Client: The target is the stress-response A/B barrel domain-containing protein from Morchella.

Target sequence: MTITHIVMLKYPEGTSEATIKQTLDDAIALKSTCLHPKTGKPYMLSVKAGRDNSPEGIQNGFTHLFVMEFENAEDRDYYVAKDPVHQVYVKMLGALPIGAVMVMDFEGGCY

Starting binder: QEEYEERLERLKEAAEEAVKENGATEYEIIYIFVDKNGKPVAAVILYEDEDGEKQPTAILLDLEN

Predicted starting complex, target first:
Amino acid sequence: MTITHIVMLKYPEGTSEATIKQTLDDAIALKSTCLHPKTGKPYMLSVKAGRDNSPEGIQNGFTHLFVMEFENAEDRDYYVAKDPVHQVYVKMLGALPIGAVMVMDFEGGCY
Amino acid sequence: QEEYEERLERLKEAAEEAVKENGATEYEIIYIFVDKNGKPVAAVILYEDEDGEKQPTAILLDLEN
């Protein structure tokens, strides 16, 4: 039962494109750099990141997002709470003047 | 450029010390985090513990200057 982890980011106008690209590239790199301490192998099934391009106009000011998938809740919980690479990424992200961050997770078919 | 190499060398020295404290002598840098100017601030390293298992960890620079 896979877990989908979604992070939405609200970059203020005037934030450099290079800064934004670096933070999204760093998120994409987490797929290969977040390794499970018992196996030494990557445990994130997928990561996708990008700029919002929805034509509906109801993004509420969020500009970018990344979406990750985990095989189970245990792997997601390790990522969020323990993974040292994730902890560094969060510190790097927190040093930026990001206007808002929204995080939502779901398991498919759970309503 | 000169700051990039200085910071990278500091990360390598910190990595060597950290793995020695865990009983290892070899490690691999698998990723480098950079600041907004492209200069290293952290490294992700992988080393093999006494049981032969790969251990990931991160080294952050203490940037006082």
């Amino acid at each position: 039962m896979t877990i989908t982890h979604i992070v939405m980011l609200k970059y203020p106008e005037g934030t450099s494109e290079a800064t934004i690209k670096q933070t999204l590239d760093d998120a994409i790199a987490l797929k290969s750099t977040c390794l499970h301490p018992k196996t030494g192998k990557p445990y994130m099934l997928s990561v996708k990141a990008g700029r919002d391009n929805s034509p509906e106009g109801i993004q509420n000011g969020f500009t970018h997002l990344f979406v990750m998938e985990f095989e189970n809740a245990e792997d997601r919980d390790y990522y969020v709470a323990k993974d040292p690479v994730h902890q560094v990424y969060v510190k790097m992200l927190g040093a930026l003047p990001i206007g808002a961050v929204m995080v939502m997770d779901f398991e498919g078919g759970c309503y | 450029q000169e700051e990039y190499e200085e910071r990278l060398e500091r990360l390598k020295e910190a990595a060597e010390e950290a793995v020695k404290e865990n009983g290892a002598t070899e490690y691999e840098i698998i990723y480098i985090f950079v600041d907004k100017n492209g200069k290293p601030v952290a490294a992700v390293i992988l080393y093999e513990d006494e049981d032969g298992e790969k251990q990931p960890t991160a080294i952050l620079l203490d940037l006082e200057n």

Consultant: All structures and binding effects here are computed estimates, untested by experiment.

Client: What does p.Phe33Leu + p.Val41Phe + p.Leu46Met do to the binder? Its first-strand Phe33 lies against target Asp26, Val85, Val88, Tyr89 and Met92. On its second strand, Val41 meets target Met92, and Leu46 target Leu35.

Consultant: Predicted binding is far weaker, with no reliable placement of the binder. Losing the broad ring at position 33 may contribute, but the mutations cannot be separated.

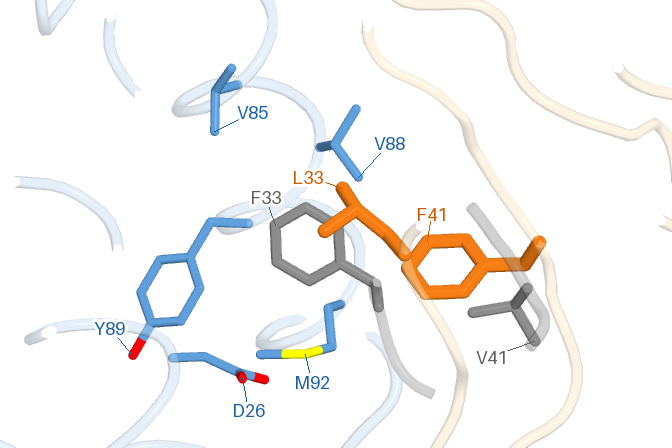
Mutations p.Phe33Leu + p.Val41Phe, old side chains gray and new orange, with target Asp26, Val85, Val88, Tyr89 and Met92 in blue. Dashes in these pictures mark polar contacts in a single prediction; some don't hold up in repeat predictions, and the text doesn't count them.

Client: And p.Tyr27Phe + p.Val34Arg + p.Lys36Leu? Binder Val34 touches target Gln22. In the binder's loops, Tyr27 has no stable partner and Lys36 grazes target Thr19.

Consultant: This is predicted to be neutral, so the starting design stays. Arg34 gains a backbone hydrogen bond to target Gln22, and Leu36 meets target Thr19 and Leu96, without evident net benefit.

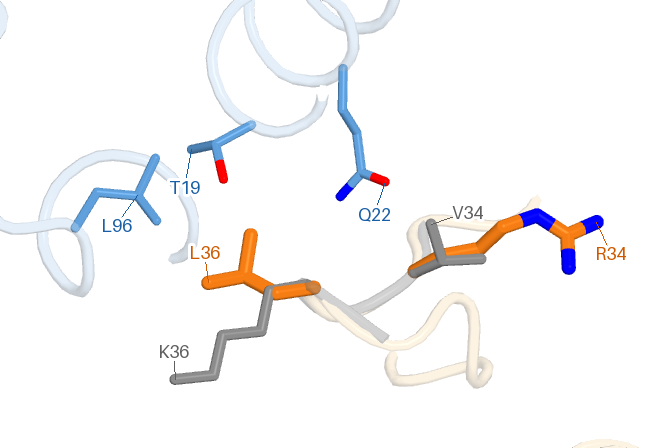
Mutations p.Val34Arg + p.Lys36Leu with target Thr19, Gln22 and Leu96.

Client: What about p.Gln55Arg + p.Ala58Met, on the third strand? Gln55 hydrogen-bonds to the target's Pro37 backbone, and Ala58 touches target Pro84.

Consultant: It is predicted to weaken binding. The binder's position becomes uncertain; the longer side chains may fit poorly.

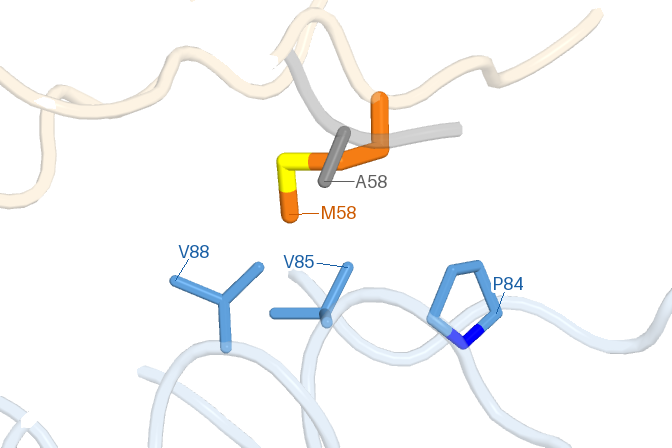
Mutation p.Ala58Met with target Pro84, Val85 and Val88.

Client: And p.Tyr31Arg + p.Leu46Val? First-strand Tyr31 hydrogen-bonds to target Asp26 and rests against Ala29 and Thr33 on the same helix. Binder Leu46 meets target Leu35.

Consultant: This variant is far less likely to bind, by the model, and finds no convincing fit. Arginine could pair with aspartate, but probably replaces a flat ring poorly.

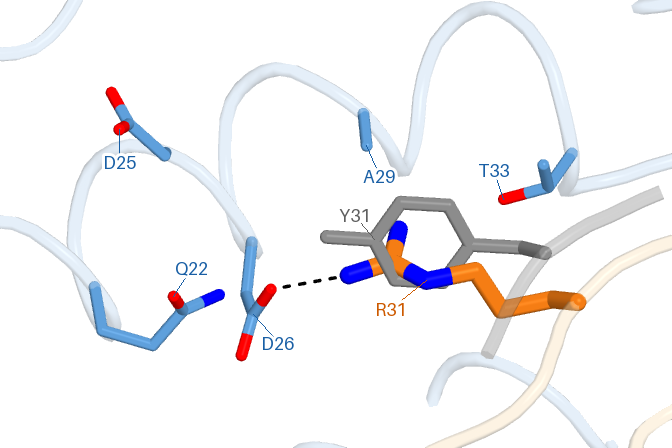
Mutation p.Tyr31Arg with target Asp26, Ala29 and Thr33.

Client: How does p.Phe33Leu + p.Leu46Phe + p.Leu60Tyr fare? Phe33 spans two target helices, Leu46 touches target Leu35, and third-strand Leu60 touches target Val88.

Consultant: It is predicted to be strongly deleterious. No dependable arrangement emerges, suggesting that rings added elsewhere do not replace Phe33.

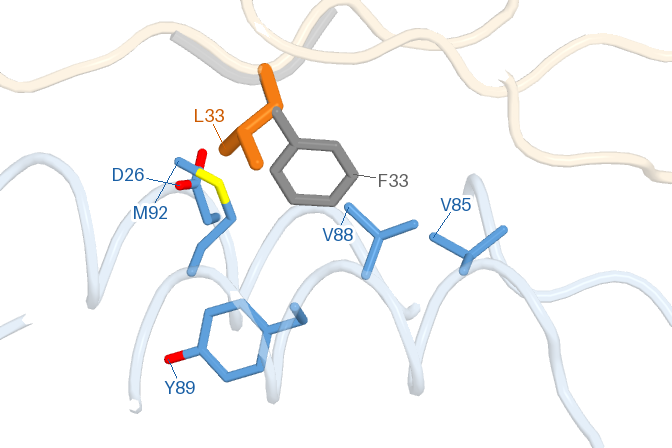
Mutation p.Phe33Leu overlaid on the earlier pose, with target Asp26, Val85, Val88, Tyr89 and Met92.

Client: And p.Tyr31Phe + p.Lys54Trp + p.Ala58Asp? Tyr31 bonds to target Asp26, third-strand Lys54 brushes target Pro37 and Gly40, and Ala58 meets target Pro84.

Consultant: Predicted binding is much weaker, and the pose is unresolved. Removing the tyrosine hydroxyl and putting a charge against a nonpolar surface are both plausible costs.

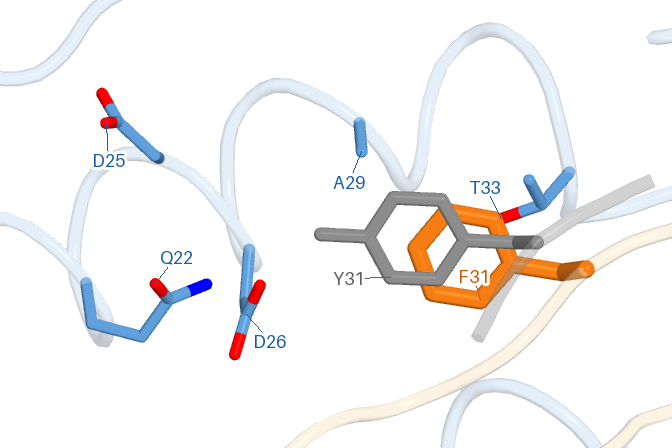
Mutation p.Tyr31Phe with target Asp26, Ala29 and Thr33.

Client: What about p.Lys54Gln + p.Pro56Gln + p.Ala58Val? Lys54 skims target Pro37 and Gly40, Pro56 touches target Leu35, and Ala58 target Pro84.

Consultant: This is predicted to strengthen binding greatly and becomes the best design so far. Gln54 hydrogen-bonds to the target backbone at Gly40, and Gln56 does so at Thr33 while retaining target Leu35. Val58 covers target Pro84, Val85 and Val88, and binder Ile30 reaches target Thr33. Together, these gains apparently outweigh losing Leu46's packing with target Leu35 and Gln55's bond to target Pro37.

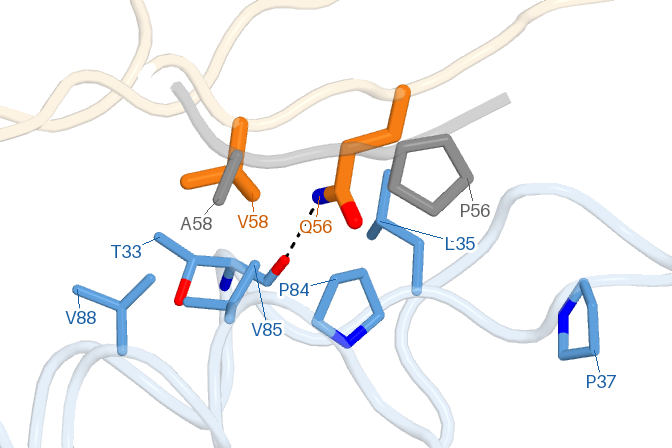
Mutations p.Pro56Gln + p.Ala58Val with target Thr33, Leu35, Pro84, Val85 and Val88.

Client: From there, p.Tyr31Phe + p.Phe33Leu + p.Ala42Val? Tyr31 bonds to target Asp26, Phe33 contacts target Asp26, Val85, Val88 and Tyr89, and Ala42 grazes target Val88.

Consultant: The set is predicted to diminish binding sharply. No trustworthy pose remains, perhaps because both first-strand aromatics are altered at once.

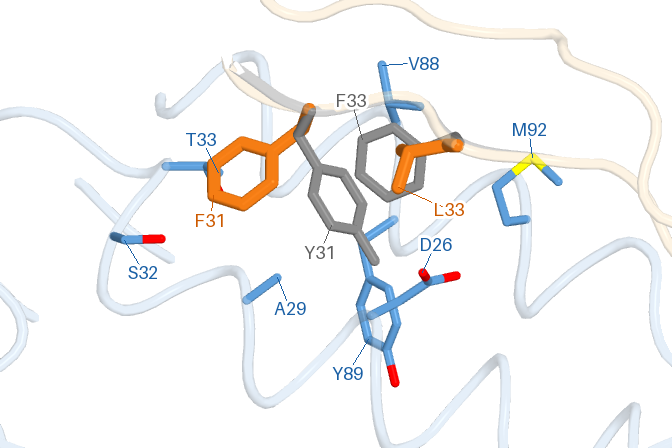
Mutations p.Tyr31Phe + p.Phe33Leu overlaid on the earlier pose, with target Asp26, Ala29, Thr33, Val88 and Tyr89.

Client: And p.Val34Arg + p.Val41Ala? These valines touch target Gln22 and Met92, respectively.

Consultant: The pair is predicted to be beneficial and is carried forward. Binder Arg34 and Asp35 both form backbone hydrogen bonds with target Gln22, while Ala41 still reaches target Met92. The smaller residue may let the binder settle better. Arg34 appeared earlier in a neutral variant, which points toward Ala41 without isolating it.

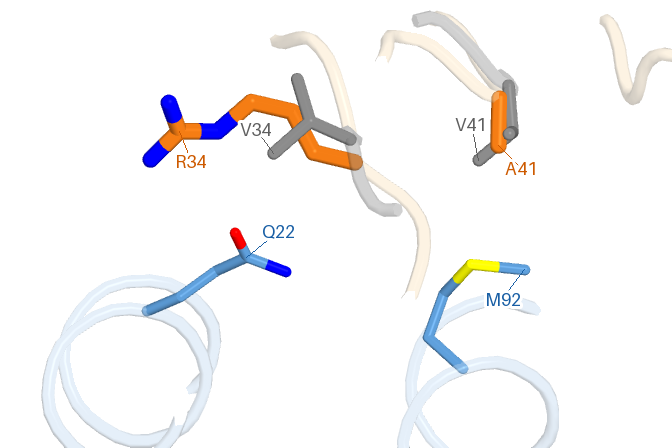
Mutations p.Val34Arg + p.Val41Ala with target Gln22 and Met92.

Client: What happens with p.Asp35Glu + p.Ala41Phe? Loop residue Asp35 has that bond to target Gln22, and Ala41 meets target Met92.

Consultant: Predicted binding is far weaker. The bond survives, Phe41 touches target Val88 and Met92, and binder Lys36 reaches target Leu96, but Phe33 loses target Met92. The new ring may compete with Phe33 for space.

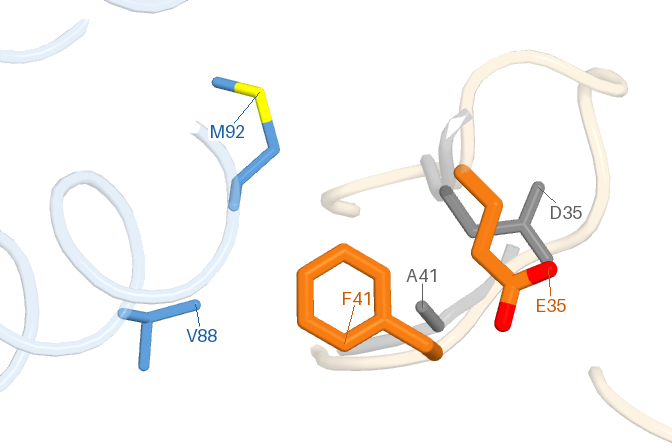
Mutations p.Asp35Glu + p.Ala41Phe with target Val88 and Met92.

Client: And p.Arg34Thr + p.Ala41Tyr? Arg34 leans on and bonds to target Gln22; Ala41 touches target Met92.

Consultant: By the model, this is much less likely to bind. It has no settled placement, again consistent with crowding at position 41, though Thr34 may contribute.

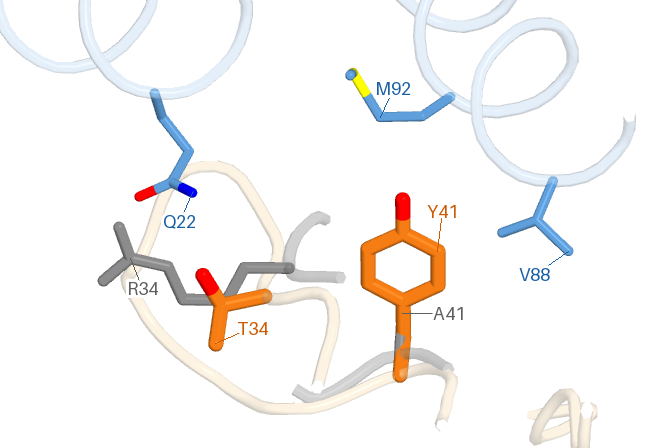
Mutations p.Arg34Thr + p.Ala41Tyr with target Gln22, Val88 and Met92.

Client: How about p.Glu9Arg + p.Asp35Asn + p.Lys36Gln? Glu9, in the binder's helix, has no lasting target contact. Asp35 bonds to target Gln22, and Lys36 brushes target Thr19, Ala95 and Leu96.

Consultant: It is predicted to be deleterious. Asn35 keeps the bond, and Gln36 hydrogen-bonds to the target's Ala95 backbone and touches its Leu96. Binder Leu63 gains target Met92, while Leu60 loses target Lys91. These contacts do not readily explain the decline.

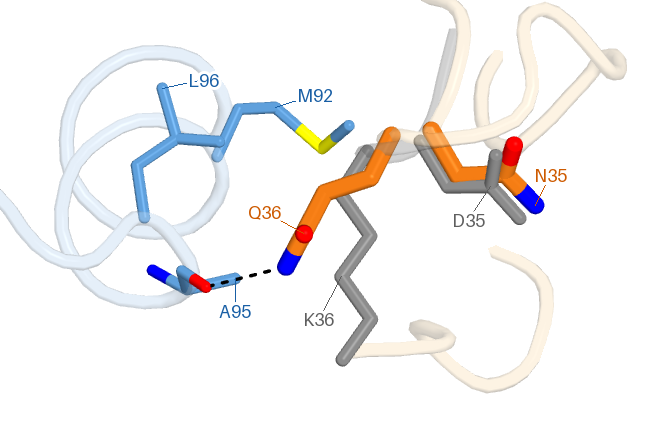
Mutations p.Asp35Asn + p.Lys36Gln with target Met92, Ala95 and Leu96.

Client: And p.Ala41Lys + p.Ala42Ser + p.Gln54Met? Ala41 meets target Met92, Ala42 skims target Val88, and Gln54 bonds to target Gly40.

Consultant: Predicted binding is weaker. Positions 41 and 42 keep their partners, but Met54 has none. The lost hydrogen bond or added polarity beside a nonpolar patch could be responsible.

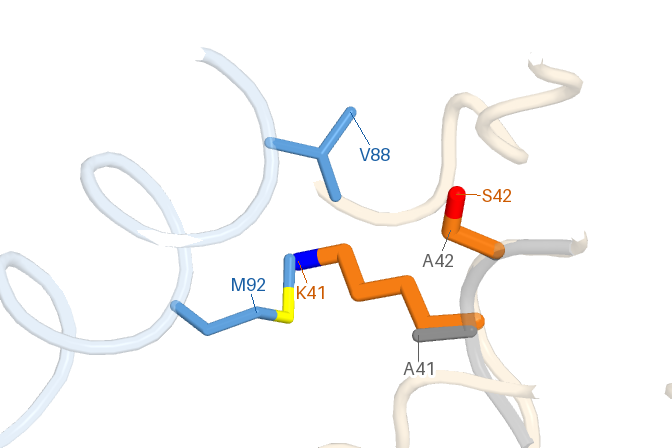
Mutations p.Ala41Lys + p.Ala42Ser with target Val88 and Met92.

Client: What of p.Gly38Ile + p.Gln54Leu? Loop residue Gly38 grazes target Gln22, and Gln54 bonds to target Gly40.

Consultant: This is predicted to diminish binding. Ile38 only brushes target Thr19 and Gln22, and Leu54 disengages, probably because its side chain cannot hydrogen-bond. Replacing glycine might also strain the loop.

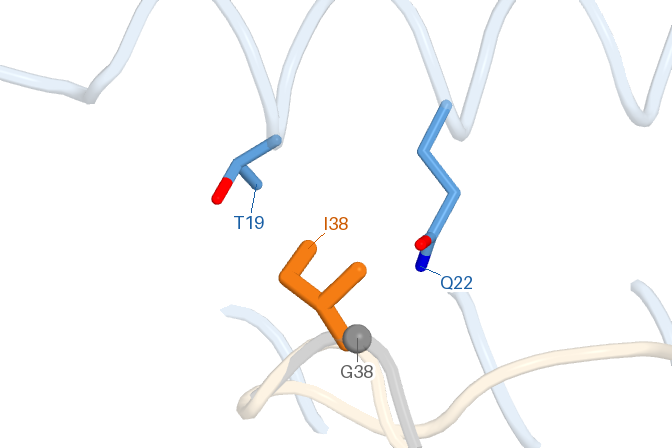
Mutation p.Gly38Ile with target Thr19 and Gln22.

Client: And p.Phe33Tyr + p.Leu46Met + p.Gln54Arg? Phe33 bridges the target helices, Leu46 now only skims target Leu35, and Gln54 bonds to target Gly40.

Consultant: A large weakening of binding is predicted. Met46 contacts target Leu35, but Tyr33 loses target Val85 and Arg54 holds no steady partner. The added hydroxyl may suit this mostly nonpolar site poorly.

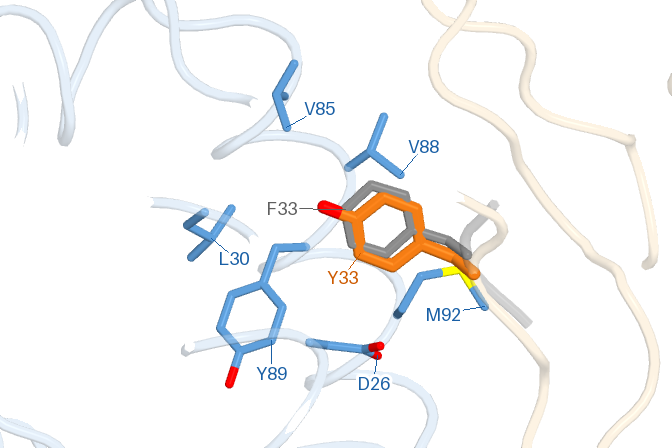
Mutation p.Phe33Tyr with target Asp26, Val85, Val88, Tyr89 and Met92.

Client: What about p.Val44Leu + p.Gln56Phe? Second-strand Val44 touches target Val85; Gln56 bonds to target Thr33 and rests against target Leu35.

Consultant: This is predicted to be highly deleterious. Leu44 adds target Thr33, and Phe56 spreads over target Leu35, His36, Pro37 and Gly40. Yet the hydrogen bond disappears, and binder Phe33 loses target Asp26 and Met92. Extra bulk may lever the sheet out of position.

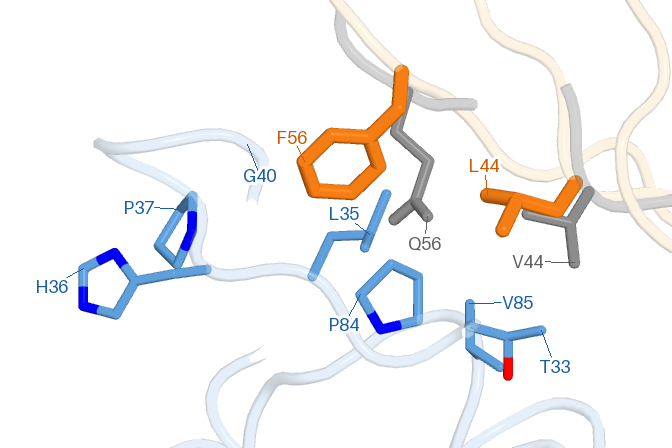
Mutations p.Val44Leu + p.Gln56Phe with target Thr33, Leu35, His36, Pro37, Gly40 and Val85.

Client: And p.Phe33Leu + p.Gln54Met + p.Gln56Glu? Phe33 spans the target helices, and the glutamines bond to target Gly40 and Thr33.

Consultant: Predicted binding is much weaker. Leu33 retains only target Asp26 and Val88, and both bonds vanish, though Glu56 still meets target Leu35. Neither methionine nor charged glutamate can donate a side-chain hydrogen bond to a backbone carbonyl, which likely compounds the reduced packing.

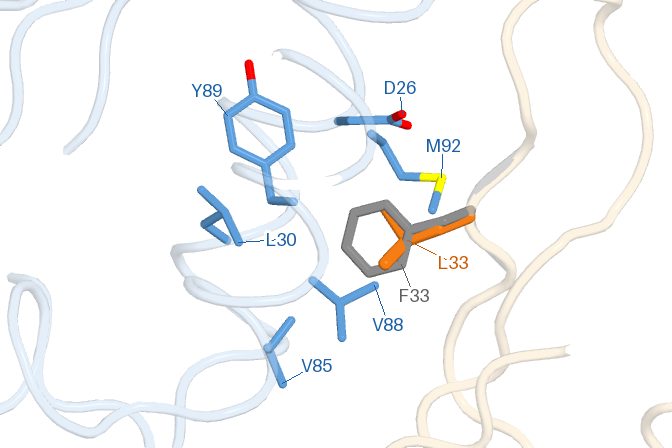
Mutation p.Phe33Leu with target Asp26, Val85, Val88, Tyr89 and Met92.

Client: How does p.Phe33Glu + p.Leu46Val + p.Gln54His fare? Phe33's partners include target Asp26, Leu46 grazes target Leu35, and Gln54 bonds to target Gly40.

Consultant: The model makes it far less likely to bind and cannot place it reliably. Glu33 would bring negative charge beside target Asp26 and nonpolar residues, a probable mismatch.

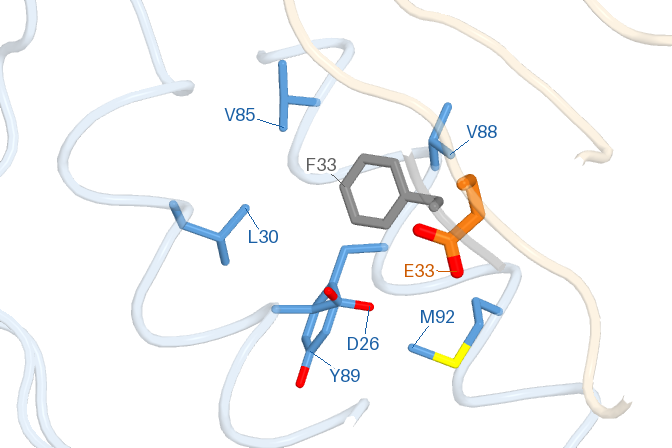
Mutation p.Phe33Glu with target Asp26, Val85, Val88, Tyr89 and Met92.

Client: And p.Phe33Arg + p.Val44Tyr + p.Val58Leu? All three old residues touch target Val85, with Phe33 bridging the helices and Val58 also meeting target Pro84 and Val88.

Consultant: It is predicted to weaken binding severely, leaving the pose uncertain. Charge and added bulk probably disrupt the close nonpolar fit.

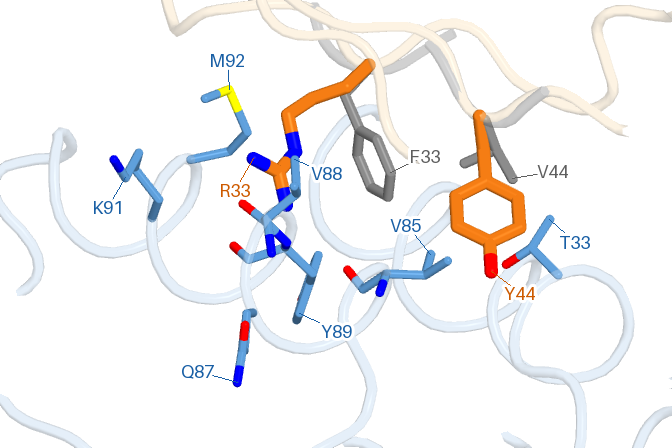
Mutations p.Phe33Arg + p.Val44Tyr overlaid on the earlier pose, with target Thr33, Val85, Val88, Tyr89 and Met92.

Client: Which design is best overall?

Consultant: The one carrying p.Val34Arg + p.Val41Ala + p.Lys54Gln + p.Pro56Gln + p.Ala58Val. Its predicted binding is far stronger than the starting binder's, and its interface is modeled with confidence.

Final binder: QEEYEERLERLKEAAEEAVKENGATEYEIIYIFRDKNGKPAAAVILYEDEDGEQQQTVILLDLEN

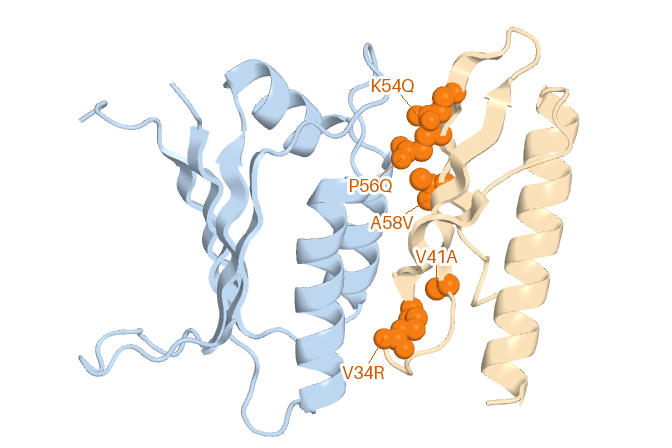
The final complex, target pale blue and binder pale orange, with side chains that differ from the start as orange spheres.

Client: What does this target want from a binder?

Consultant: Mutations always came in groups, so individual preferences are inferences. The predictions favor binder Tyr31, hydrogen-bonded to target Asp26, and Phe33, bridging the two target helices. They favor compact nonpolar side chains nearby: Ala41 against target Met92, and Val44 and Val58 around target Val85. At the edges, they favor glutamines at binder positions 54 and 56, bonding to the target backbone at Gly40 and Thr33, and backbone bonds from binder positions 34 and 35 to target Gln22.

They disfavor replacing either aromatic, adding bulk at binder positions 41 or 44, placing charge against the nonpolar patch, and trading the glutamines' hydrogen bonds for broader contact.